Target, a KTSC domain-containing protein from Treponema: MTRDEFKVLVEVRRSFDFNLLGKTWMLNVERTSDGGTEILFGEQYSVPEHYENFTHLMADARVGNKFLREALTDIQ

Starting antibody Fv, with heavy (HC) and light (LC) chains each numbered sequentially: VH: DVQLQESGPSLVKPSQTLSLTCSVTGDTIGIDFWSWIRKFPGNRLEYMGYVYDDEDTYYNPSLKSRISITRDTSKNQYYLDLNSVTTEDTATYYCANASGYYWGQGTLVTVSA VL: DIVLTQSPATLSVTPGNSVSLSCRASQSVQENLHWYQQKSHESPRLLIKFADTLESGIPSRFSGSGSGTDFTLSINSVETEDFGMYFCQQENYLQVTFGGGTKLEIK

Structure prediction before any mutation:
């Protein structure tokens, strides 16, 4: 999956899972109390990390010992 | 097979704008964070900033009033503009992707009257 | 505003001996600490990502450890090609800072 395809998926689906590196990962776009949005991302059954937006997710999110941005092509 | 190469002047006069180009081959620039880093005499590294999307940039606060980082996806290039240079801006300038896998060879820029 | 302090500034070693290089952060960076090598007249080279993950193609004599504020790069049995500068780097939202560097030189 390309970065642009993943960005569209986040913007359109707002809640989905995917398989990557032998694990299942969960992504949810949620509203914040101030009326904005945030992205929750993490391994299935784990406490997710919080990201302000797609750019922050791409900048910081990890899948094991890789950045998520580096592993998008491996999404199953 | 991603390769980065810096280009631009090697000598700039004080008060002028330093303008550098990073040419990227082997991949498209539209999908990554692209950075400028400089190394001063004495081996100190300074992260200058990045461009990600046309509207998503970061600039080091120490440079924020003088720096602009832009890109041109049609040429597969991104750029550094540093205004109002002084001799303290003499350094080797590198372009790199933000994850640090791909670096240009570096270009020495001397700021001298 | 995270400051990375590397020590020592210069480390002299006879090839074959082992060394450890220190990087201390002014506040916790969790595991988001990376190590680079820069030899004379070369561009920086990524050695270690996320404190302890050895990059592909890096010799196994290099290793990293630590989390939070205190990090160590170890070189087991230093070889002549290992001399040069070593930098730690942290990132938060890709707002990057580098340490001041450690020069590894022949004793």
């Amino acid at each position: 999956m390309t970065r642009d395809e993943f960005k569209v998926l986040v913007e359109v689906r707002r809640s989905f899972d995917f398989n990557l590196l032998g694990k299942t990962w969960m992504l949810n776009v949620e509203r914040t109390s101030d009326g904005g949005t945030e992205i929750l991302f993490g391994e299935q059954y784990s406490v997710p990390e919080h990201y302000e937006n797609f750019t922050h997710l791409m900048a910081d999110a990890r899948v094991g010992n890789k950045f998520l941005r580096e592993a998008l092509t491996d999404i199953q | 097979d991603v390769q980065l190469q810096e280009s631009g002047p090697s000598l700039v006069k004080p008060s002028q704008t330093l303008s550098l180009t990073c040419s990227v081959t082997g991949d498209t620039i539209g999908i990554d964070f692209w950075s400028w880093i400089r190394k001063f005499p004495g081996n100190r590294l300074e992260y200058m900033g990045y461009v990600y999307d046309d509207e998503d940039t970061y600039y080091n606060p120490s440079l924020k009033s003088r720096i602009s980082i832009t890109r041109d996806t049609s040429k597969n290039q991104y750029y550094l503009d540093l205004n109002s240079v002084t001799t303290e801006d003499t350094a080797t300038y590198y372009c790199a992707n933000a994850s640090g896998y791909y670096w240009g060879q570096g270009t020495l820029v001397t700021v001298s009257a | 505003d995270i400051v990375l302090t590397q020590s020592p500034a210069t480390l002299s070693v006879t090839p074959g001996n082992s060394v450890s290089l220190s990087c201390r952060a002014s506040q916790s960076v969790q595991e988001n600490l990376h190590w680079y090598q820069q030899k004379s007249h070369e561009s920086p080279r990524l050695l270690i990502k996320f404190a302890d993950t050895l990059e592909s193609g890096i010799p196994s004599r290099f290793s990293g450890s630590g989390s939070g504020t205190d990090f160590t790069l170890s070189i087991n049995s230093v070889e002549t090609e290992d001399f040069g500068m070593y930098f730690c780097q942290q990132e938060n939202y890709l707002q990057v800072t580098f340490g001041g560097g450690t020069k590894l030189e022949i004793k």

Every structure and effect described here is a computed prediction rather than a measurement.

How would LC Asn92→Ser change the interaction with the target?

Result: It is predicted to make little difference. Both side chains only graze target Asp60 from CDR-L3. The starting design remains the baseline, which is replaced only when a mutant improves on it.

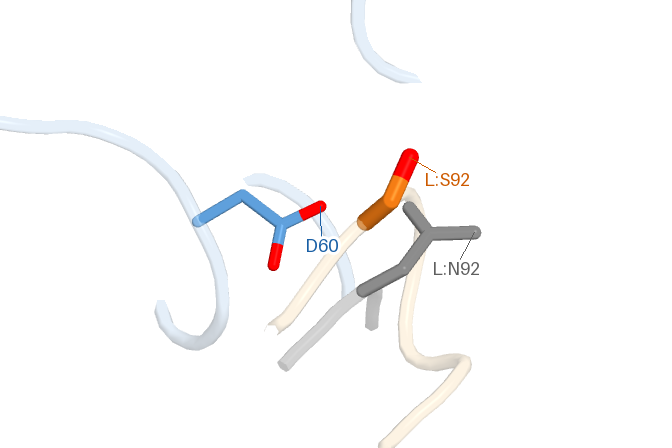
LC Asn92→Ser beside target Asp60, with the old side chain gray, the new one orange and the target blue. Here and below, any dashes link polar atoms that lie close in one sampled model; the discussion ignores those that don't recur across predictions.

Is binding tighter, looser or the same with HC Tyr52→Trp, LC Glu31→Tyr and LC Leu94→Phe?

Result: Looser, by prediction. In the baseline, HC Tyr52 in CDR-H2 hydrogen-bonds to target Arg3 and packs against Arg3, Thr55 and Met58. LC Leu94 rests on target Ala59, and LC Glu31 skims target Arg62. Three larger side chains may crowd the interface, but the mutant cannot be placed reliably.

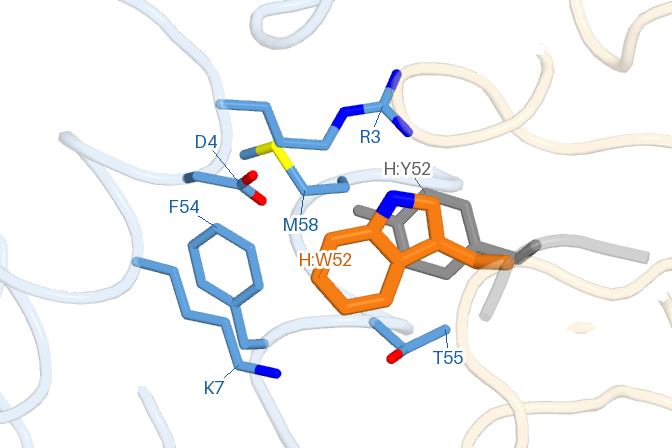
HC Tyr52→Trp with target Arg3, Thr55 and Met58.

What is the binding outcome of LC Asn32→Gln with LC Phe50→Ala?

Result: Impaired binding is predicted, with no dependable pose. LC Phe50 in CDR-L2 lies against target Arg62, Asn65, Lys66 and Phe67, whereas LC Asn32 hardly reaches Arg62. Losing the ring that covers this loop is the likelier cause.

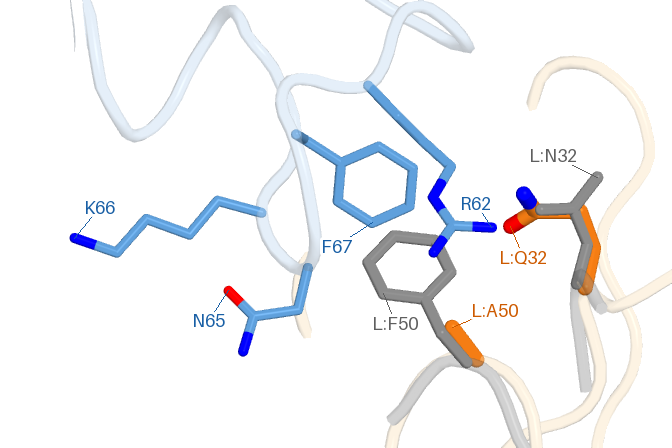
LC Phe50→Ala and Asn32→Gln, overlaid on the baseline pose near target Arg62, Asn65, Lys66 and Phe67.

Would a mutant with HC Ile31→Tyr, Phe33→Val and Tyr101→Phe be preferred over the baseline?

Result: No, the baseline is expected to bind better. There, HC Ile31 touches target Arg3, HC Phe33 spans target Thr55, Met58, Ala59 and Arg69, and HC Tyr101 hydrogen-bonds to target Glu70. Valine offers less surface and phenylalanine lacks the hydroxyl. Either could matter, though the mutant's pose is uncertain.

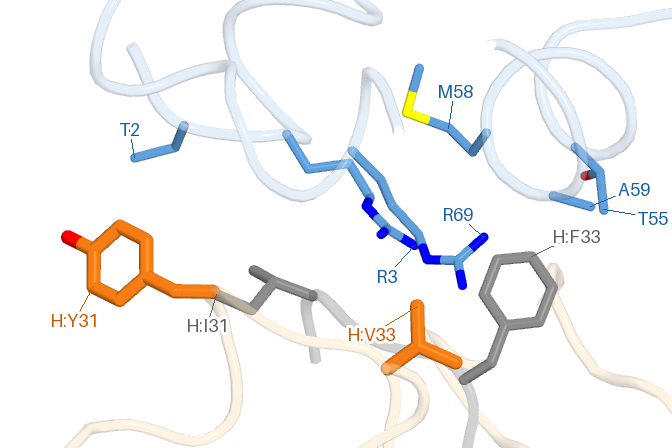
HC Phe33→Val and Ile31→Tyr with target Arg3, Thr55, Met58, Ala59 and Arg69.

Is binding better after HC Tyr52→Gly and LC Phe50→Leu, or not?

Result: No, it is predicted to be worse, and no clear pose emerges. Glycine removes the side chain that meets target Arg3, Thr55 and Met58, while leucine probably covers the loop around target Asn65 less well than a flat ring.

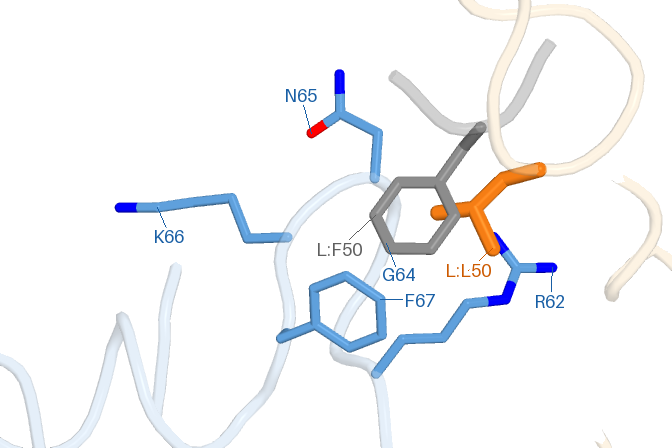
LC Phe50→Leu with target Arg62, Asn65, Lys66 and Phe67.

How would HC Tyr52→Ser with LC Tyr93→Asn change the interaction?

Result: It is predicted to weaken it. In the baseline, LC Tyr93 in CDR-L3 hydrogen-bonds to target Asn53, packs against Thr55 and His56, and makes a backbone hydrogen bond to Asp60. The new contacts are unresolved, but two small polar residues probably cannot replace two broad rings.

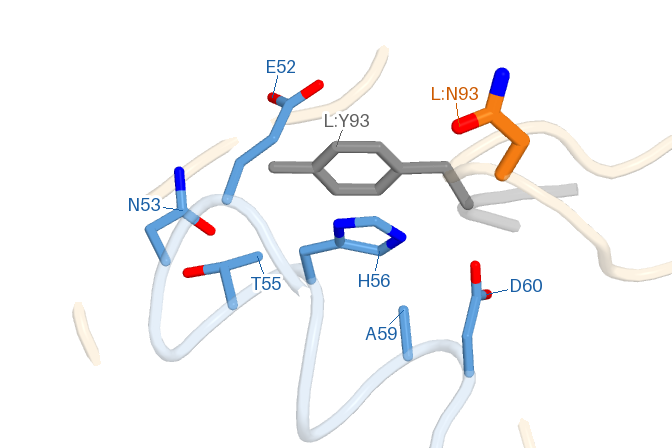
LC Tyr93→Asn with target Asn53, Thr55, His56 and Asp60.

What is the verdict on HC Tyr52→Asp with LC Thr53→Ala: tighter, looser or the same?

Result: Looser in the prediction, without a trustworthy pose. Aspartate lacks the ring that lies on target Thr55 and Met58, and alanine offers target Asn65 less to pack against than threonine does. Both losses may contribute.

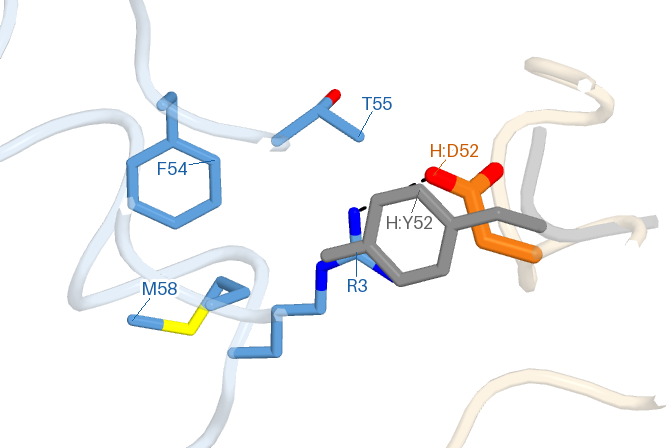
HC Tyr52→Asp with target Arg3, Phe54, Thr55 and Met58.

How does binding fare with HC Tyr52→Trp and LC Phe50→Tyr?

Result: Modelled binding is impaired. Both positions stay aromatic, yet the mutant has no settled placement. The site by target Met58, the one by target Asn65, or both may be sensitive to a ring's exact size and polarity.

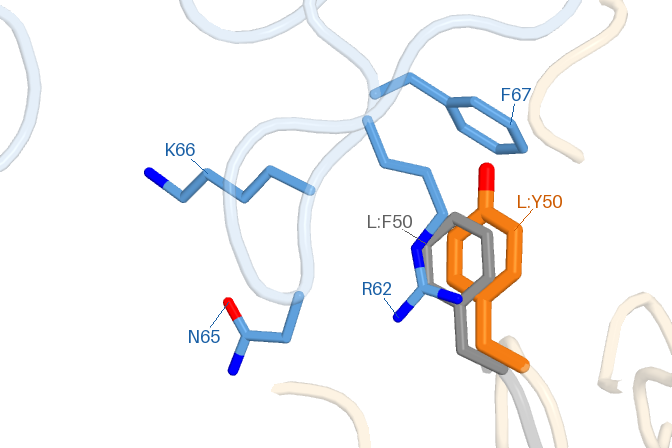
LC Phe50→Tyr, overlaid on the baseline pose near target Arg62, Asn65, Lys66 and Phe67.

Would HC Phe33→Glu, HC Ser99→Lys and LC Tyr93→Ser be preferred for engaging the target?

Result: No, the prediction favors the baseline. Two packing rings are removed, along with HC Ser99 in CDR-H3, which hydrogen-bonds to target Arg69 and Glu70. Lysine may be too long there, but without a reliable pose the causes stay unclear.

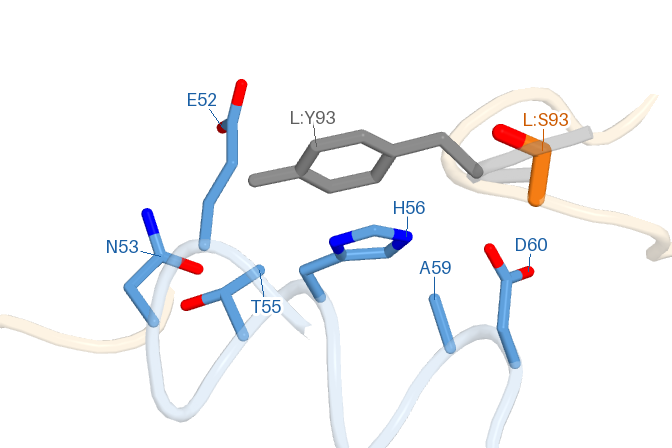
LC Tyr93→Ser with target Asn53, Thr55, His56 and Asp60.

Is binding better after HC Tyr52→Asp alone?

Result: No, computed binding is worse and the pose is uncertain. This mutant isolates the position. A negative charge might seem suited to target Arg3, but it apparently cannot replace tyrosine's reach and its packing against target Thr55 and Met58.

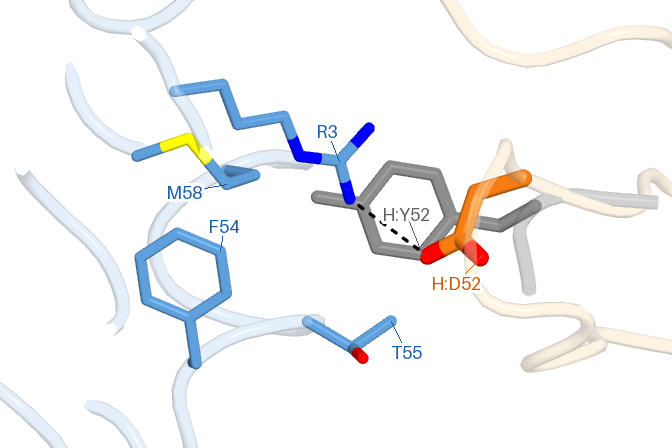
HC Tyr52→Asp beside target Arg3, Phe54, Thr55 and Met58.

How would HC Asp53→Ser with HC Ser99→Thr change the interaction?

Result: It is expected to weaken it. Serine cannot keep the salt bridge from HC Asp53 to target Lys7. Threonine retains a hydroxyl, but its methyl group might disturb the bonds to target Arg69 and Glu70. The mutant's placement is too doubtful to tell.

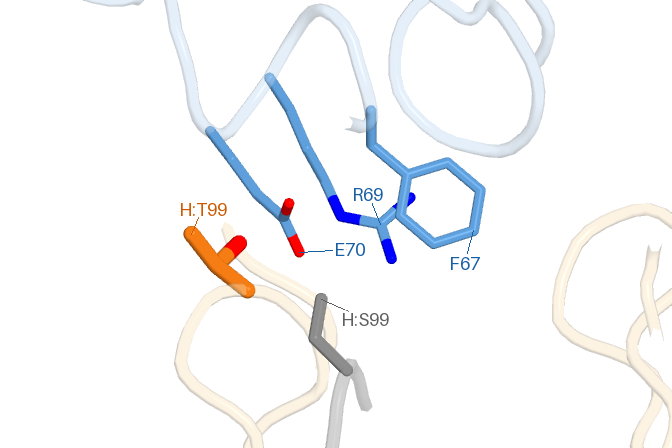
HC Ser99→Thr, overlaid on the baseline pose near target Phe67, Arg69 and Glu70.

Is binding tighter, looser or the same with LC Thr53→Val and Glu91→Gln?

Result: Much tighter, by prediction, and both mutations enter the baseline. LC Val53 keeps the packing against target Asn65. LC Glu91 lies against target Phe67, whereas Gln91 hydrogen-bonds to the backbone of target Ala59. A neutral amide may be easier to bury than a carboxylate, though neither mutation is tested alone. Elsewhere, LC Tyr93 gains contact with target Glu52, LC Lys49 loses its salt bridge to target Glu70, and LC Leu94 leaves target Ala59.

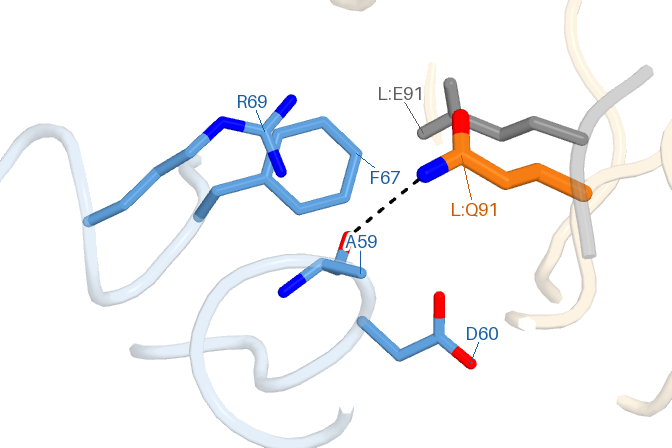
LC Glu91→Gln with target Ala59, Asp60, Phe67 and Arg69.

What is the binding outcome of LC Asn92→Ser on this baseline?

Result: Improved binding is predicted, and the mutation is kept. The residue still only grazes target Asp60. LC Tyr93 trades target Glu52 for Ala59, and LC Gln91 loses its new hydrogen bond. These shifts do not clearly explain the gain, but the earlier neutral result suggests that serine's value depends on its neighbours.

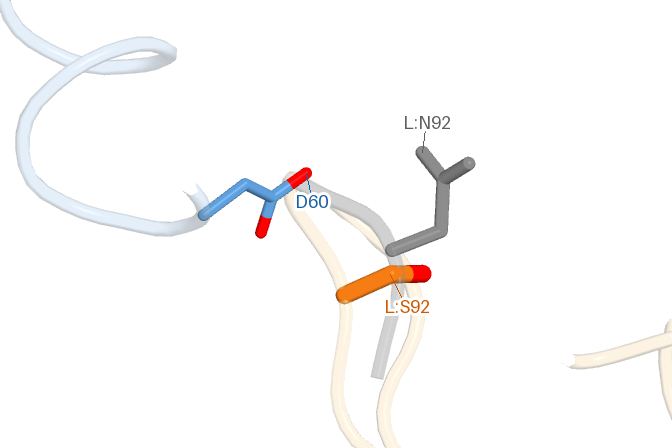
LC Asn92→Ser beside target Asp60.

Would a mutant with HC Thr28→Ser, Thr57→His and Tyr101→Lys be preferred over the baseline?

Result: No, the baseline is predicted to bind far better. HC positions 28 and 57 make no lasting target contact before or after. HC Lys101 gives up tyrosine's hydrogen bond and packing with target Glu70 and forms no steady salt bridge in return. HC Tyr52 also loses target Met58. No single mutation can be blamed.

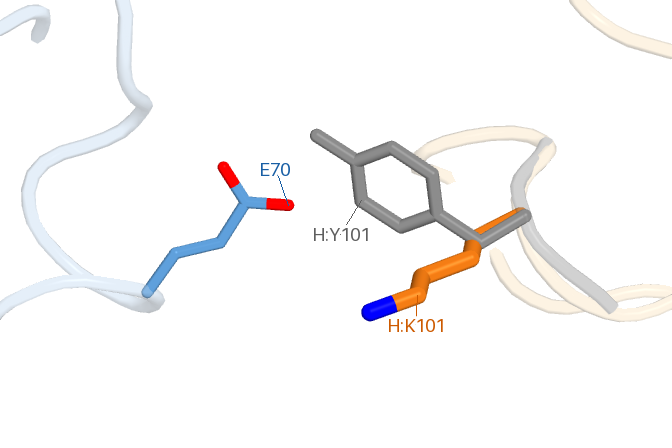
HC Tyr101→Lys beside target Glu70.

Is binding better after HC Ala98→Leu, or not?

Result: No, it is predicted to be far worse. Either residue only brushes target Arg69, so the added bulk in CDR-H3 probably acts indirectly. The baseline's salt bridge from HC Asp32 to target Arg69 disappears, as does the hydrogen bond from HC Ser99 to target Glu70. New contacts from HC Ile31, Asp53 and Ser99 to target Asp4, Lys7 and Arg69, respectively, apparently do not compensate.

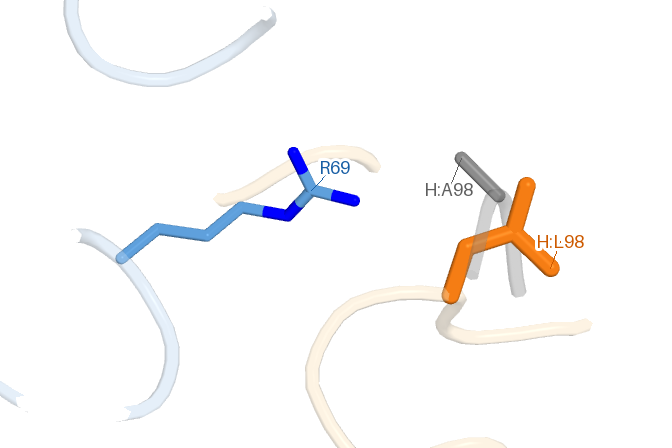
HC Ala98→Leu beside target Arg69.

How would HC Ile31→Tyr, LC Glu31→Tyr and LC Tyr93→Asn change the interaction?

Result: They are predicted to weaken it greatly. HC Tyr31 gains packing and hydrogen bonds with target Arg3 and Asp4, where isoleucine now has no steady contact. However, LC Tyr31 replaces a salt bridge to target Arg62 with packing alone. LC Asn93 keeps the backbone bond to target Asp60 but loses Asn53, Thr55, His56 and Ala59, and HC Asp32 parts from target Arg69. The losses seem to outweigh the gains, which also include contacts from LC Gln91 and Leu94.

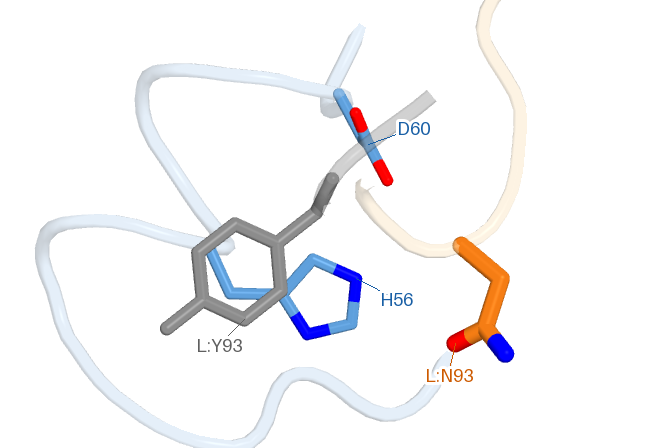
LC Tyr93→Asn near target His56 and Asp60, with the baseline overlaid on the mutant's pose.

How does binding fare with HC Glu55→Asp, Ala98→Leu and Tyr101→Lys?

Result: Modelled binding improves, and all three are kept. HC position 55 has no steady target contact either way, Leu98 only brushes target Arg69, and Lys101 loses tyrosine's hold on target Glu70, so the contacts do not explain the gain. Leu98 and Lys101 each appear earlier in a much poorer mutant. They may accommodate each other in CDR-H3, or Asp55 may contribute.

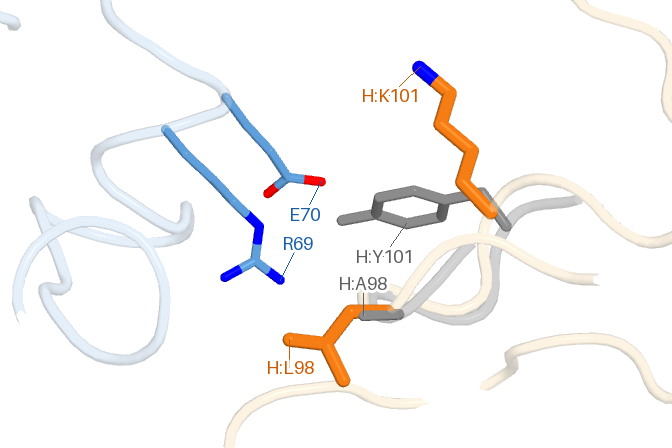
HC Tyr101→Lys and Ala98→Leu with target Arg69 and Glu70.

The best design carries HC Glu55→Asp, Ala98→Leu and Tyr101→Lys with LC Thr53→Val, Glu91→Gln and Asn92→Ser. It is predicted to bind far better than the start, through a confidently modelled interface.

Its sequence: VH: DVQLQESGPSLVKPSQTLSLTCSVTGDTIGIDFWSWIRKFPGNRLEYMGYVYDDDDTYYNPSLKSRISITRDTSKNQYYLDLNSVTTEDTATYYCANLSGKYWGQGTLVTVSA VL: DIVLTQSPATLSVTPGNSVSLSCRASQSVQENLHWYQQKSHESPRLLIKFADVLESGIPSRFSGSGSGTDFTLSINSVETEDFGMYFCQQQSYLQVTFGGGTKLEIK

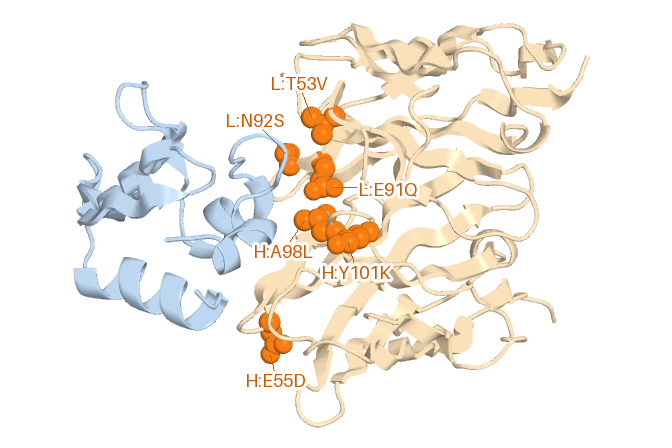
The whole final complex, with the target pale blue, the binder pale orange and side chains that differ from the start as orange spheres.

For this target, the predictions favor four aromatic side chains. HC Phe33, HC Tyr52 and LC Tyr93 cover the target helix around Thr55 to Ala59, with the tyrosines also hydrogen-bonding to target Arg3 and Asn53. LC Phe50 covers the target loop from Arg62 to Phe67. Around them, acidic residues meet positive charges: HC Asp53 and Asp54 at target Lys7, HC Asp53 also at target Arg3, and LC Glu31 at target Arg62. HC Asp56 hydrogen-bonds to target Thr55, and the small HC Ser99 to target Arg69 and Glu70.

The predicted gains come from beside this core: LC Val53 together with neutral Gln91, then small Ser92, and HC Asp55, Leu98 and Lys101 as a set. The predictions argue against introducing HC Leu98 alone and against replacing the four rings, even with other aromatics, although only HC Tyr52 among them is changed in isolation.